# Antibody swaps against ribosomal protein bS6

The target is bacterial small ribosomal subunit protein bS6: MRRYETILIVRPNVGDDDIAAIVERLSAIITNDSGTVIRVDRWGLKKLAYLIKKENQGNYVYVDYAGQPAAVTELERILRIDDRVLKYMTVKQADDCDPVALLAEAAAKQSAATAEAVAPIDEDAEPTEEMETDSE

The starting antibody Fv, numbered sequentially along each chain: VH: EVKLEESGGGLVQPGGSMKLSCAASGFDIDKNPMDWVRQSPEKGLEWVAEITNIKNILAIHYAESVKGRFTVSRDDSKSSVYLQMNSLRAEDTGIYYCSGVYSGYWGQGTLVTVSA VL: QVVLTQSPGIMSASPGEKVTITCSASSSVLMMYWFQQKPGTSPKLWIYSTSNLVSGVPARFRGSGSGTSYSLTISRMEAEDAATYYCQQTYYPPPTFGGGTKLEIK

Structure prediction before any mutation:
């Protein structure tokens, strides 16, 4: 089991029900391969730093999960062929990570907090860098 | 040891400003989401803001009730997260918590009182 | 926004009793999170992704549910379980909490 984070960017005109269907399918791929979905956040509509498939905005969805590499390959395959998905990127947080152990350290407030250091992923997984809403 | 410690709370008049700080130790804040959550007797727990940085994507989100008035920021060199609160209202009164790693870590909270 | 309605708002239980706390969502959500809070302390993550106990949480706790209906169950109440419990969803922005259930020991 490894901890992964996947961000997907969905076209701005895709409705909430369709986004939920995409997420539910990804969740099923993870859980059917003995993985665990830790958190899913719909970050919402954001401006893009550059056009992606002629869109200047996208709906961001964040998924944090534990899974096997095969589940990551399959979920990325599904995202790659879905015309509603502008872009996706996956970051591997740690090899052999146990998500239960990570959350246990958080809840117990133990002094033995461990860093989940993960190697940087390649640069082509960075579609936009200007997602700040800082009013300055 | 993972530790989050809020500071900067106190008494402020409506329309005033205040800046909260959250000092983190024992984990890397630039690789984990950090949140502000507040608590009051009237509204219970209420999420306020989140800041995260994943592969150079800086994502910042605000609750609708604070959008345009509050600004979250981070200084990775100081392992700190900040909440700048402007145009404060009585309904912003509460204990403000810094939390991290999907609310797995919480600070002790800092009390903010907005009263004339 | 997704409204989470917890039931009951307050309850008492004797040691050894089974306790069930419910959380109803105004829209179908993917999963539920539960927090425990004791007076004078910050909330603690207790159950994540509906049914997964955080390490160190006693095995007498169980989380369950799907769609709009979720619950936290204590198979046998212990004095240390007296606390306020909150449910939370993060699936539809903004993240929202339930109003809390105050659980007291008799």
């Amino acid at each position: 089991m490894r901890r992964y984070e996947t961000i997907l960017i969905v076209r701005p005109n895709v409705g909430d029900d369709d986004i939920a269907a995409i997420v539910e399918r990804l969740s099923a791929i993870i859980t059917n391969d003995s993985g665990t979905v830790i958190r899913v956040d719909r970050w919402g509509l954001k401006k893009l730093a550059y056009l992606i498939k002629k869109e200047n905005q996208g709906n961001y969805v964040y998924v944090d999960y534990a899974g096997q590499p095969a589940a990551v390959t399959e979920l990325e395959r599904i995202l790659r062929i879905d015309d509603r998905v502008l872009k996706y990127m996956t970051v591997k947080q740690a090899d052999d990570c146990d998500p239960v152990a990570l959350l246990a350290e958080a809840a117990a407030k133990q002094s033995a907090a461990t860093a989940e250091a993960v190697a940087p992923i390649d640069e082509d997984a960075e579609p936009t860098e200007e997602m700040e809403t800082d009013s300055e | 040891e993972v530790k989050l410690e809020e500071s900067g709370g106190g008494l402020v008049q409506p329309g005033g400003s205040m800046k909260l700080s959250c000092a983190a130790s024992g984990f890397d804040i630039d690789k984990n989401p950090m949140d502000w959550v507040r608590q009051s007797p009237e509204k219970g727990l209420e999420w306020v803001a989140e800041i995260t940085n994943i592969k150079n994507i800086l994502a910042i989100h605000y609750a609708e009730s604070v959008k345009g008035r509050f600004t979250v920021s981070r200084d990775d060199s100081k392992s700190s997260v900040y909440l700048q609160m402007n145009s404060l209202r009585a309904e912003d009164t509460g204990i403000y918590y810094c939390s991290g790693v999907y609310s797995g870590y919480w600070g002790q909270g800092t009390l903010v009182t907005v009263s004339a | 926004q997704v409204v989470l309605t917890q039931s009951p708002g307050i309850m008492s239980a004797s040691p050894g009793e089974k306790v069930t706390i419910t959380c109803s969502a105004s829209s179908s959500v993917l999963m539920m999170y539960w927090f425990q809070q004791k007076p004078g302390t910050s909330p603690k993550l207790w159950i994540y992704s509906t049914s997964n106990l955080v390490s160190g949480v006693p095995a007498r706790f169980r989380g369950s549910g799907s769609g709009t209906s979720y619950s936290l169950t204590i198979s046998r109440m212990e004095a240390e379980d007296a606390a306020t419990y909150y449910c939370q969803q993060t699936y539809y922005p903004p993240p929202t909490f339930g109003g809390g259930t105050k659980l007291e020991i008799k």

Every structure and binding outcome here is computed, and none is measured.

## Light Ser49 to Ile

Problem: Light Ser49, in CDR-L2, hydrogen bonds to the backbone of target Val37 and Ile38. Does swapping it for Ile make a worse binder than the starting design?

Solution: Yes, predicted binding is far worse, and no reliable pose emerges. Ile has no hydroxyl to make those bonds, and its bulk probably crowds the target backbone.

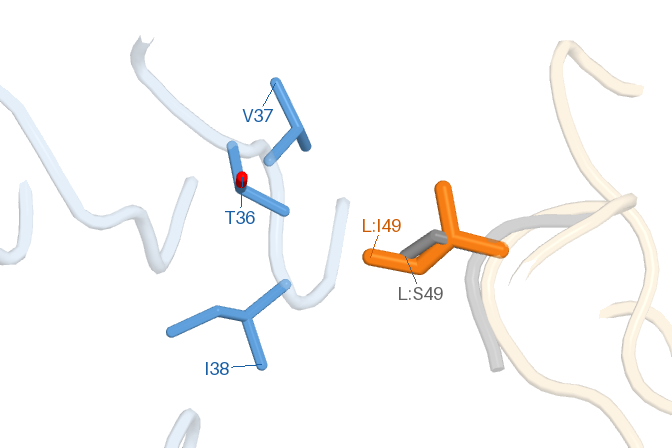
Light Ser49 to Ile, with the old side chain gray, the new one orange, and target Thr36, Val37 and Ile38 blue. Only one of the repeated predictions is pictured each time, with dashes for its possible hydrogen bonds; the text follows the consensus of the predictions, so the two can differ.

## Light Pro93 to Phe

Problem: Light Pro93, in CDR-L3, rests against target Arg42. Is Phe tolerated without loss of affinity?

Solution: Yes, predicted affinity is about unchanged. Phe only grazes target Arg42 in a shifted pose, so the larger ring seems to add little. The starting design remains the current lead.

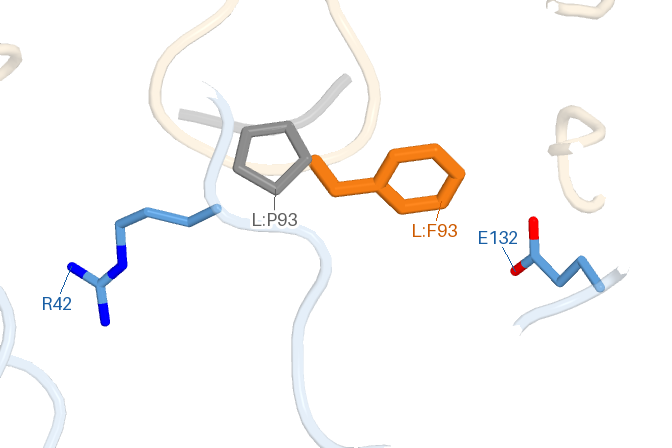
Light Pro93 to Phe, with target Arg42 and Glu132.

## Heavy Gly104 to His

Problem: Heavy Gly104, in CDR-H3, lightly brushes target Ala106. How would you characterise binding with His here?

Solution: Modelled binding is essentially unchanged, and the swap is not kept. His meets target Leu103 and heavy Val101 reaches target Pro99, but heavy Tyr105 leaves target Glu105 and Ala106, and heavy Tyr102 loses its hydrogen bond to target Arg3. Gains and losses may cancel.

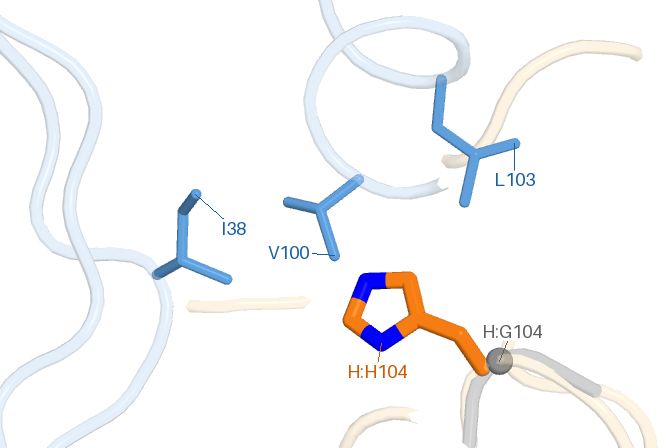
Heavy Gly104 to His, with target Ile38, Val100 and Leu103.

## Heavy Thr52 to Val and light Thr90 to Glu

Problem: Heavy Thr52, in CDR-H2, has no steady target contact. Light Thr90, in CDR-L3, touches target Arg39 and hydrogen bonds to target Asp41. Do Val and Glu, respectively, raise, lower or preserve binding?

Solution: Together they lower predicted binding. Val skims target Trp43 and Tyr62, while Glu forms a salt bridge with target Arg39 but no bond to Asp41. Repulsion from that aspartate may outweigh the bridge, though either swap could be responsible.

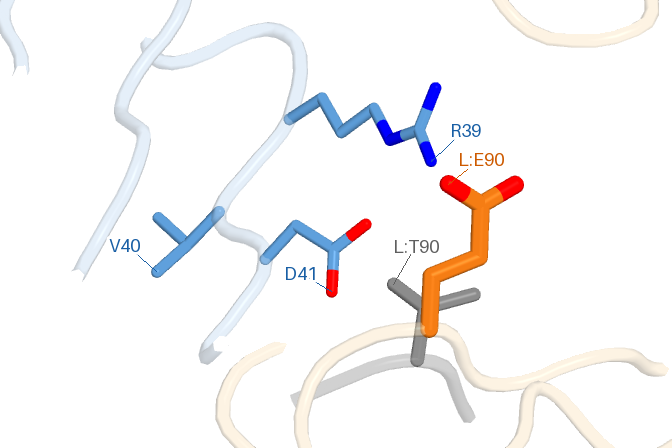
Light Thr90 to Glu, with target Arg39, Val40 and Asp41.

## Heavy Lys55 to Glu and light Leu30 to Arg

Problem: Heavy Lys55, in CDR-H2, just reaches target Val91, and light Leu30, in CDR-L1, lies against target Val40. What is the expected outcome of swapping them for Glu and Arg, respectively?

Solution: Probably diminished binding, with no dependable pose. Charged Arg may suit the nonpolar valine poorly, but the two effects cannot be separated.

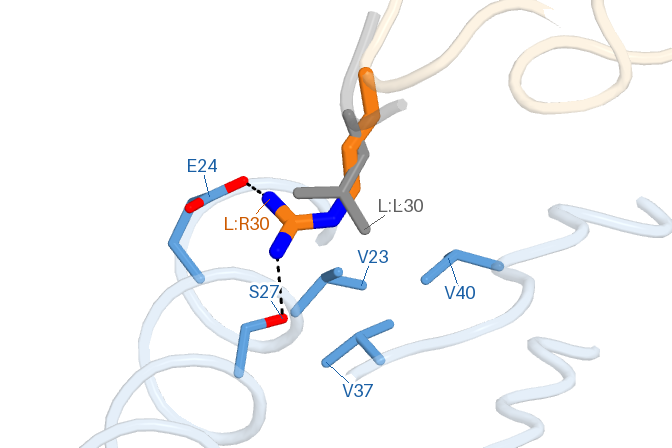
Light Leu30 to Arg, with target Val23, Glu24, Ser27, Val37 and Val40.

## Light Ser55 to Tyr

Problem: Light Ser55, in CDR-L2, sits against target Ala104. If it became Tyr, would binding suffer?

Solution: No, it is predicted to hold steady. Tyr contacts the same alanine and finds no new partner, so its ring apparently offers little. The current lead stays.

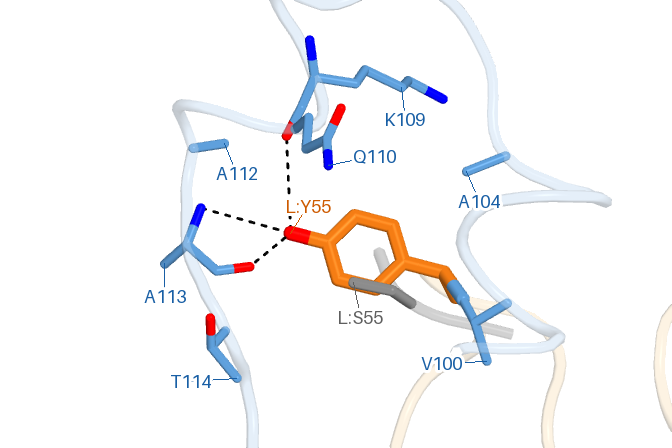
Light Ser55 to Tyr, with target residues including Val100, Ala104 and Gln110.

## Light Tyr91 to Thr

Problem: Light Tyr91, in CDR-L3, presses against target Val40 and Arg42. Is the Thr variant a worse binder than the current lead?

Solution: Yes, it is predicted to bind far worse and cannot be placed with confidence. Thr is probably too short to replace an aromatic ring spanning both residues.

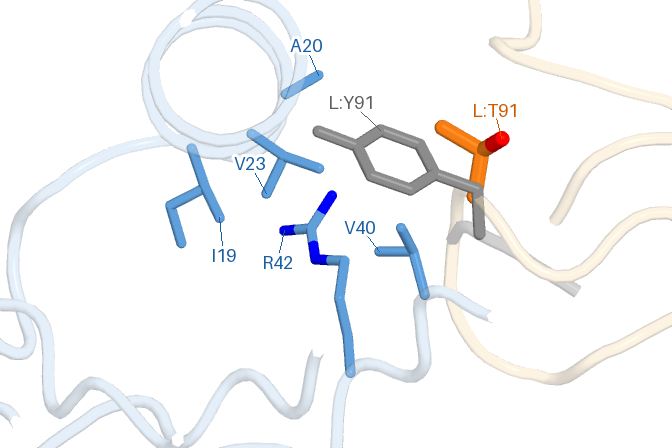
Light Tyr91 to Thr, with target Ile19, Ala20, Val23, Val40 and Arg42.

## Heavy Gly104 to Trp

Problem: Heavy Gly104 offers only its faint contact with target Ala106. Is Trp tolerated in this CDR-H3 position?

Solution: Yes, and predicted affinity improves greatly, making this variant the current lead. Trp itself only grazes target Ile38, but the pose shifts: light Leu30 gains target Glu24, and light Tyr48 hydrogen bonds to target Thr36. The contacts lost with His are lost here too, so the benefit may come from how the larger ring reseats the antibody.

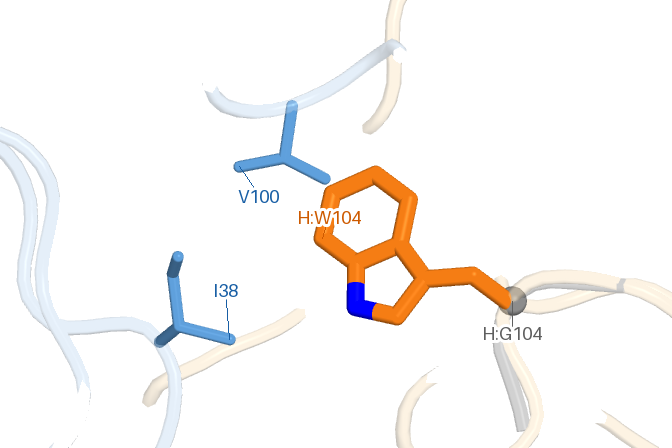
Heavy Gly104 to Trp, with target Ile38 and Val100.

## Light Met31 to Trp and light Tyr92 to Arg

Problem: Light Met31, in CDR-L1, leans on target Val37. Light Tyr92, in CDR-L3, lies against target Arg42 and hydrogen bonds to it. How would you characterise binding with Trp and Arg in their respective places?

Solution: Predicted binding is severely impaired, and the pose is uncertain. Trp may be too bulky, and Arg may repel target Arg42, but neither is tested alone.

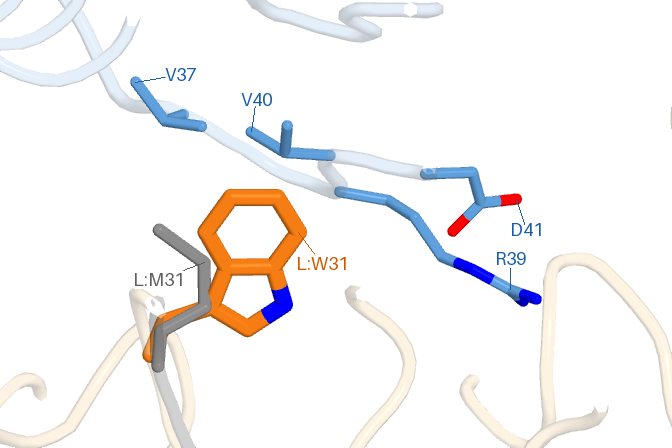
Light Met31 to Trp, laid onto the current lead's pose, with target Val37, Arg39, Val40 and Asp41.

## Heavy Gly26 to Asp

Problem: Heavy Gly26, in CDR-H1, makes glancing contact with target Cys97. Does Asp raise, lower or preserve binding?

Solution: It lowers predicted binding. Asp finds no steady partner, although heavy Val101 gains target Val100. These contacts do not explain the decline.

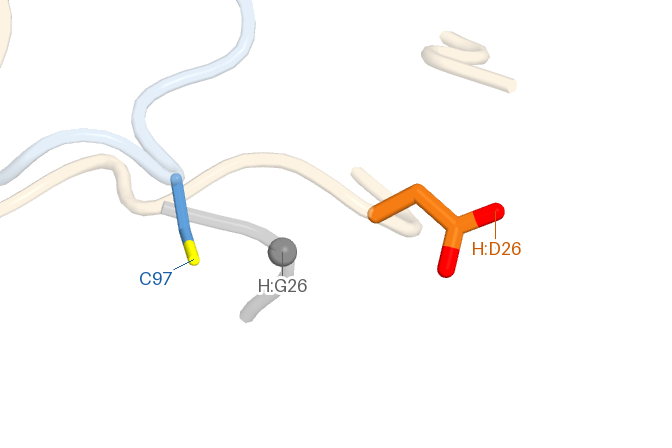
Heavy Gly26 to Asp, with target Cys97.

## Heavy Gly26 to Trp

Problem: The same heavy Gly26, scarcely touching target Cys97, now becomes Trp. What is the expected outcome?

Solution: Probably much diminished binding. Trp merely brushes target Ala107, and light Tyr48 loses its bond to target Thr36. Since both Asp and Trp fare worse, the loop may depend on glycine's small size or backbone freedom.

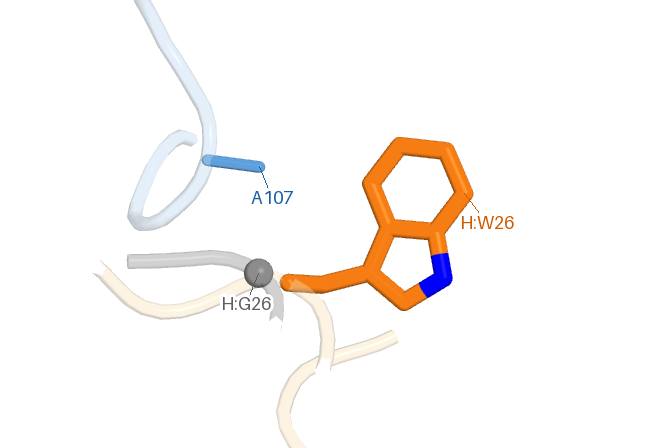
Heavy Gly26 to Trp, with target Ala107.

## Heavy Lys31 to Leu

Problem: Heavy Lys31, in CDR-H1, skims target Gln93 and Ala94. If it became Leu, would binding suffer?

Solution: Yes, modelled binding suffers badly. Leu settles against target Cys97 as the pose shifts, and the bond from light Tyr48 to target Thr36 disappears. The new nonpolar contact may draw the antibody into a less favorable position.

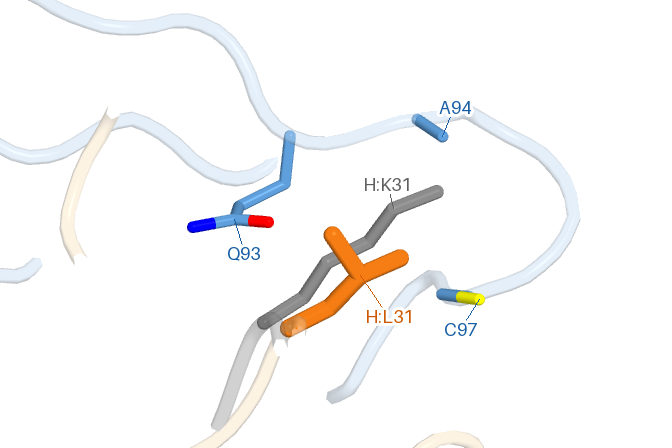
Heavy Lys31 to Leu, with target Gln93, Ala94 and Cys97.

## Heavy Tyr102 to Thr and light Pro95 to His

Problem: Heavy Tyr102, in CDR-H3, contacts target Ile38, Arg39 and Asp64 and hydrogen bonds to target Tyr62 and Asp64. Light Pro95, in CDR-L3, hardly reaches target Arg39. Do Thr and His, respectively, make a worse binder?

Solution: No, predicted binding is better, and both swaps join the current lead. Thr keeps only faint contacts, while His rests against target Asp41 and hydrogen bonds to it. In the shifted pose, heavy Thr52 meets target Trp43, and heavy Ile54 meets target Ile7 and Val91. These gains apparently outweigh the losses, which include the light Tyr48 bond to target Thr36, so that bond seems dispensable. Neither swap can be credited alone.

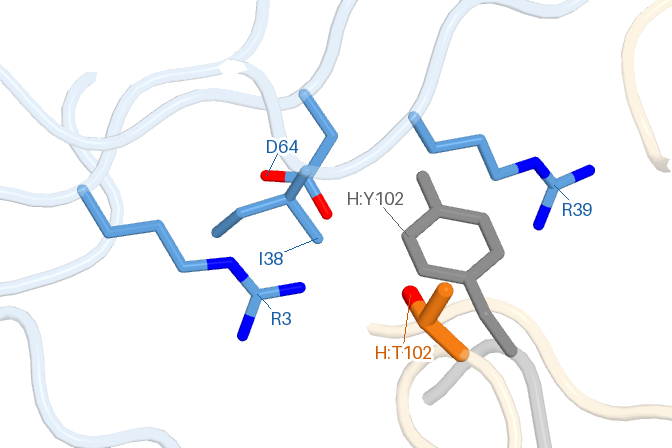
Heavy Tyr102 to Thr, with target Arg3, Ile38, Arg39 and Asp64.

## Heavy Asp28 to Asn

Problem: Heavy Asp28, in CDR-H1, has no consistent target partner. Is Asn tolerated without loss of affinity?

Solution: Yes, computed affinity is about the same. A backbone hydrogen bond forms with target Asp95, but may only replace a bond to water. The swap is not kept.

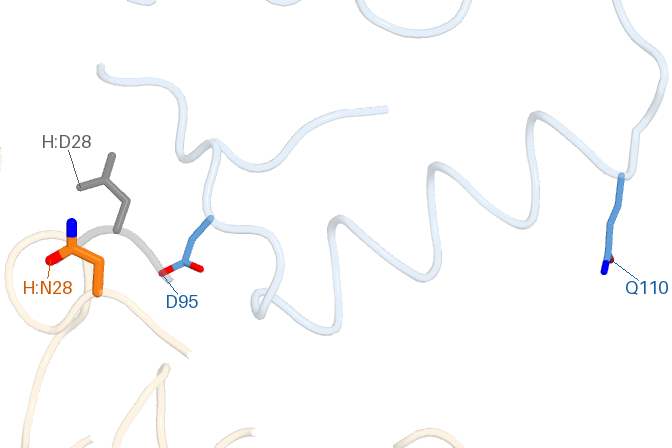
Heavy Asp28 to Asn, with target Asp95 and Gln110.

## Light Tyr33 to Trp

Problem: Light Tyr33, in CDR-L1, hydrogen bonds to the backbone of target Ile38. How would you characterise binding with Trp here?

Solution: Predicted binding is roughly unchanged, and the current lead stays. Trp and light Met31 both now lie against target Ile38 and Arg39, and this packing plausibly offsets the missing hydrogen bond.

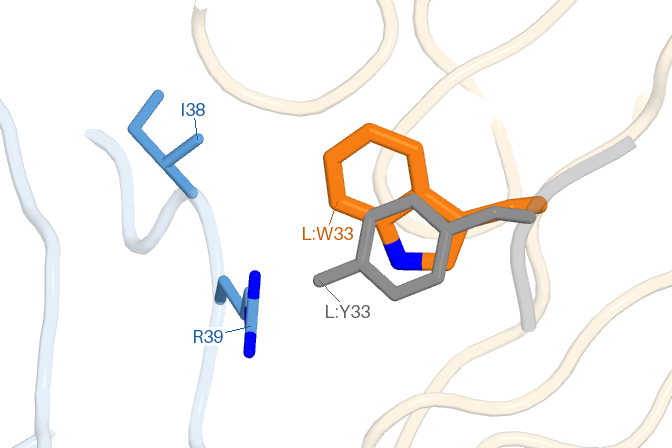
Light Tyr33 to Trp, with target Ile38 and Arg39.

## What bS6 wants from a binder

The best variant combines heavy Gly104 to Trp, heavy Tyr102 to Thr and light Pro95 to His, and is predicted to bind far better than the start.

Its sequence is: VH: EVKLEESGGGLVQPGGSMKLSCAASGFDIDKNPMDWVRQSPEKGLEWVAEITNIKNILAIHYAESVKGRFTVSRDDSKSSVYLQMNSLRAEDTGIYYCSGVTSWYWGQGTLVTVSA VL: QVVLTQSPGIMSASPGEKVTITCSASSSVLMMYWFQQKPGTSPKLWIYSTSNLVSGVPARFRGSGSGTSYSLTISRMEAEDAATYYCQQTYYPPHTFGGGTKLEIK

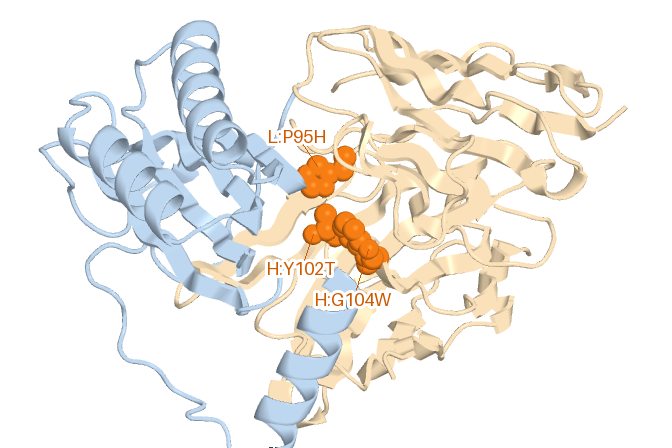
The whole final complex, with the target pale blue, the binder pale orange and the side chains that differ from the start as orange spheres.

The predictions favor a close fit along the target strand from Val37 to Trp43. On the light chain, that means a small hydrogen-bonding residue at 49, Tyr or Trp at 33, and an aromatic at 91 against target Val40 and Arg42. Paired swaps more tentatively support nonpolar Leu30 and Met31, uncharged Thr90 and Tyr92, and His95 facing target Asp41.

On the heavy chain, they favor Trp104, which in the final model lies against target Ile38 and Pro99, and a small Thr102 when paired with light His95. Heavy Glu50 forms a salt bridge with target Arg39, heavy Ile54 and Ile57 cover target Ile7, and heavy Phe27, Val101 and Tyr105 meet target Leu103, though no variant tests these positions.

The predictions argue against bulky nonpolar Ile at light 49, shrinking light Tyr91, replacing heavy Gly26 and putting Leu at heavy 31. Less certainly, they also discourage new charges at light 30, 90 and 92.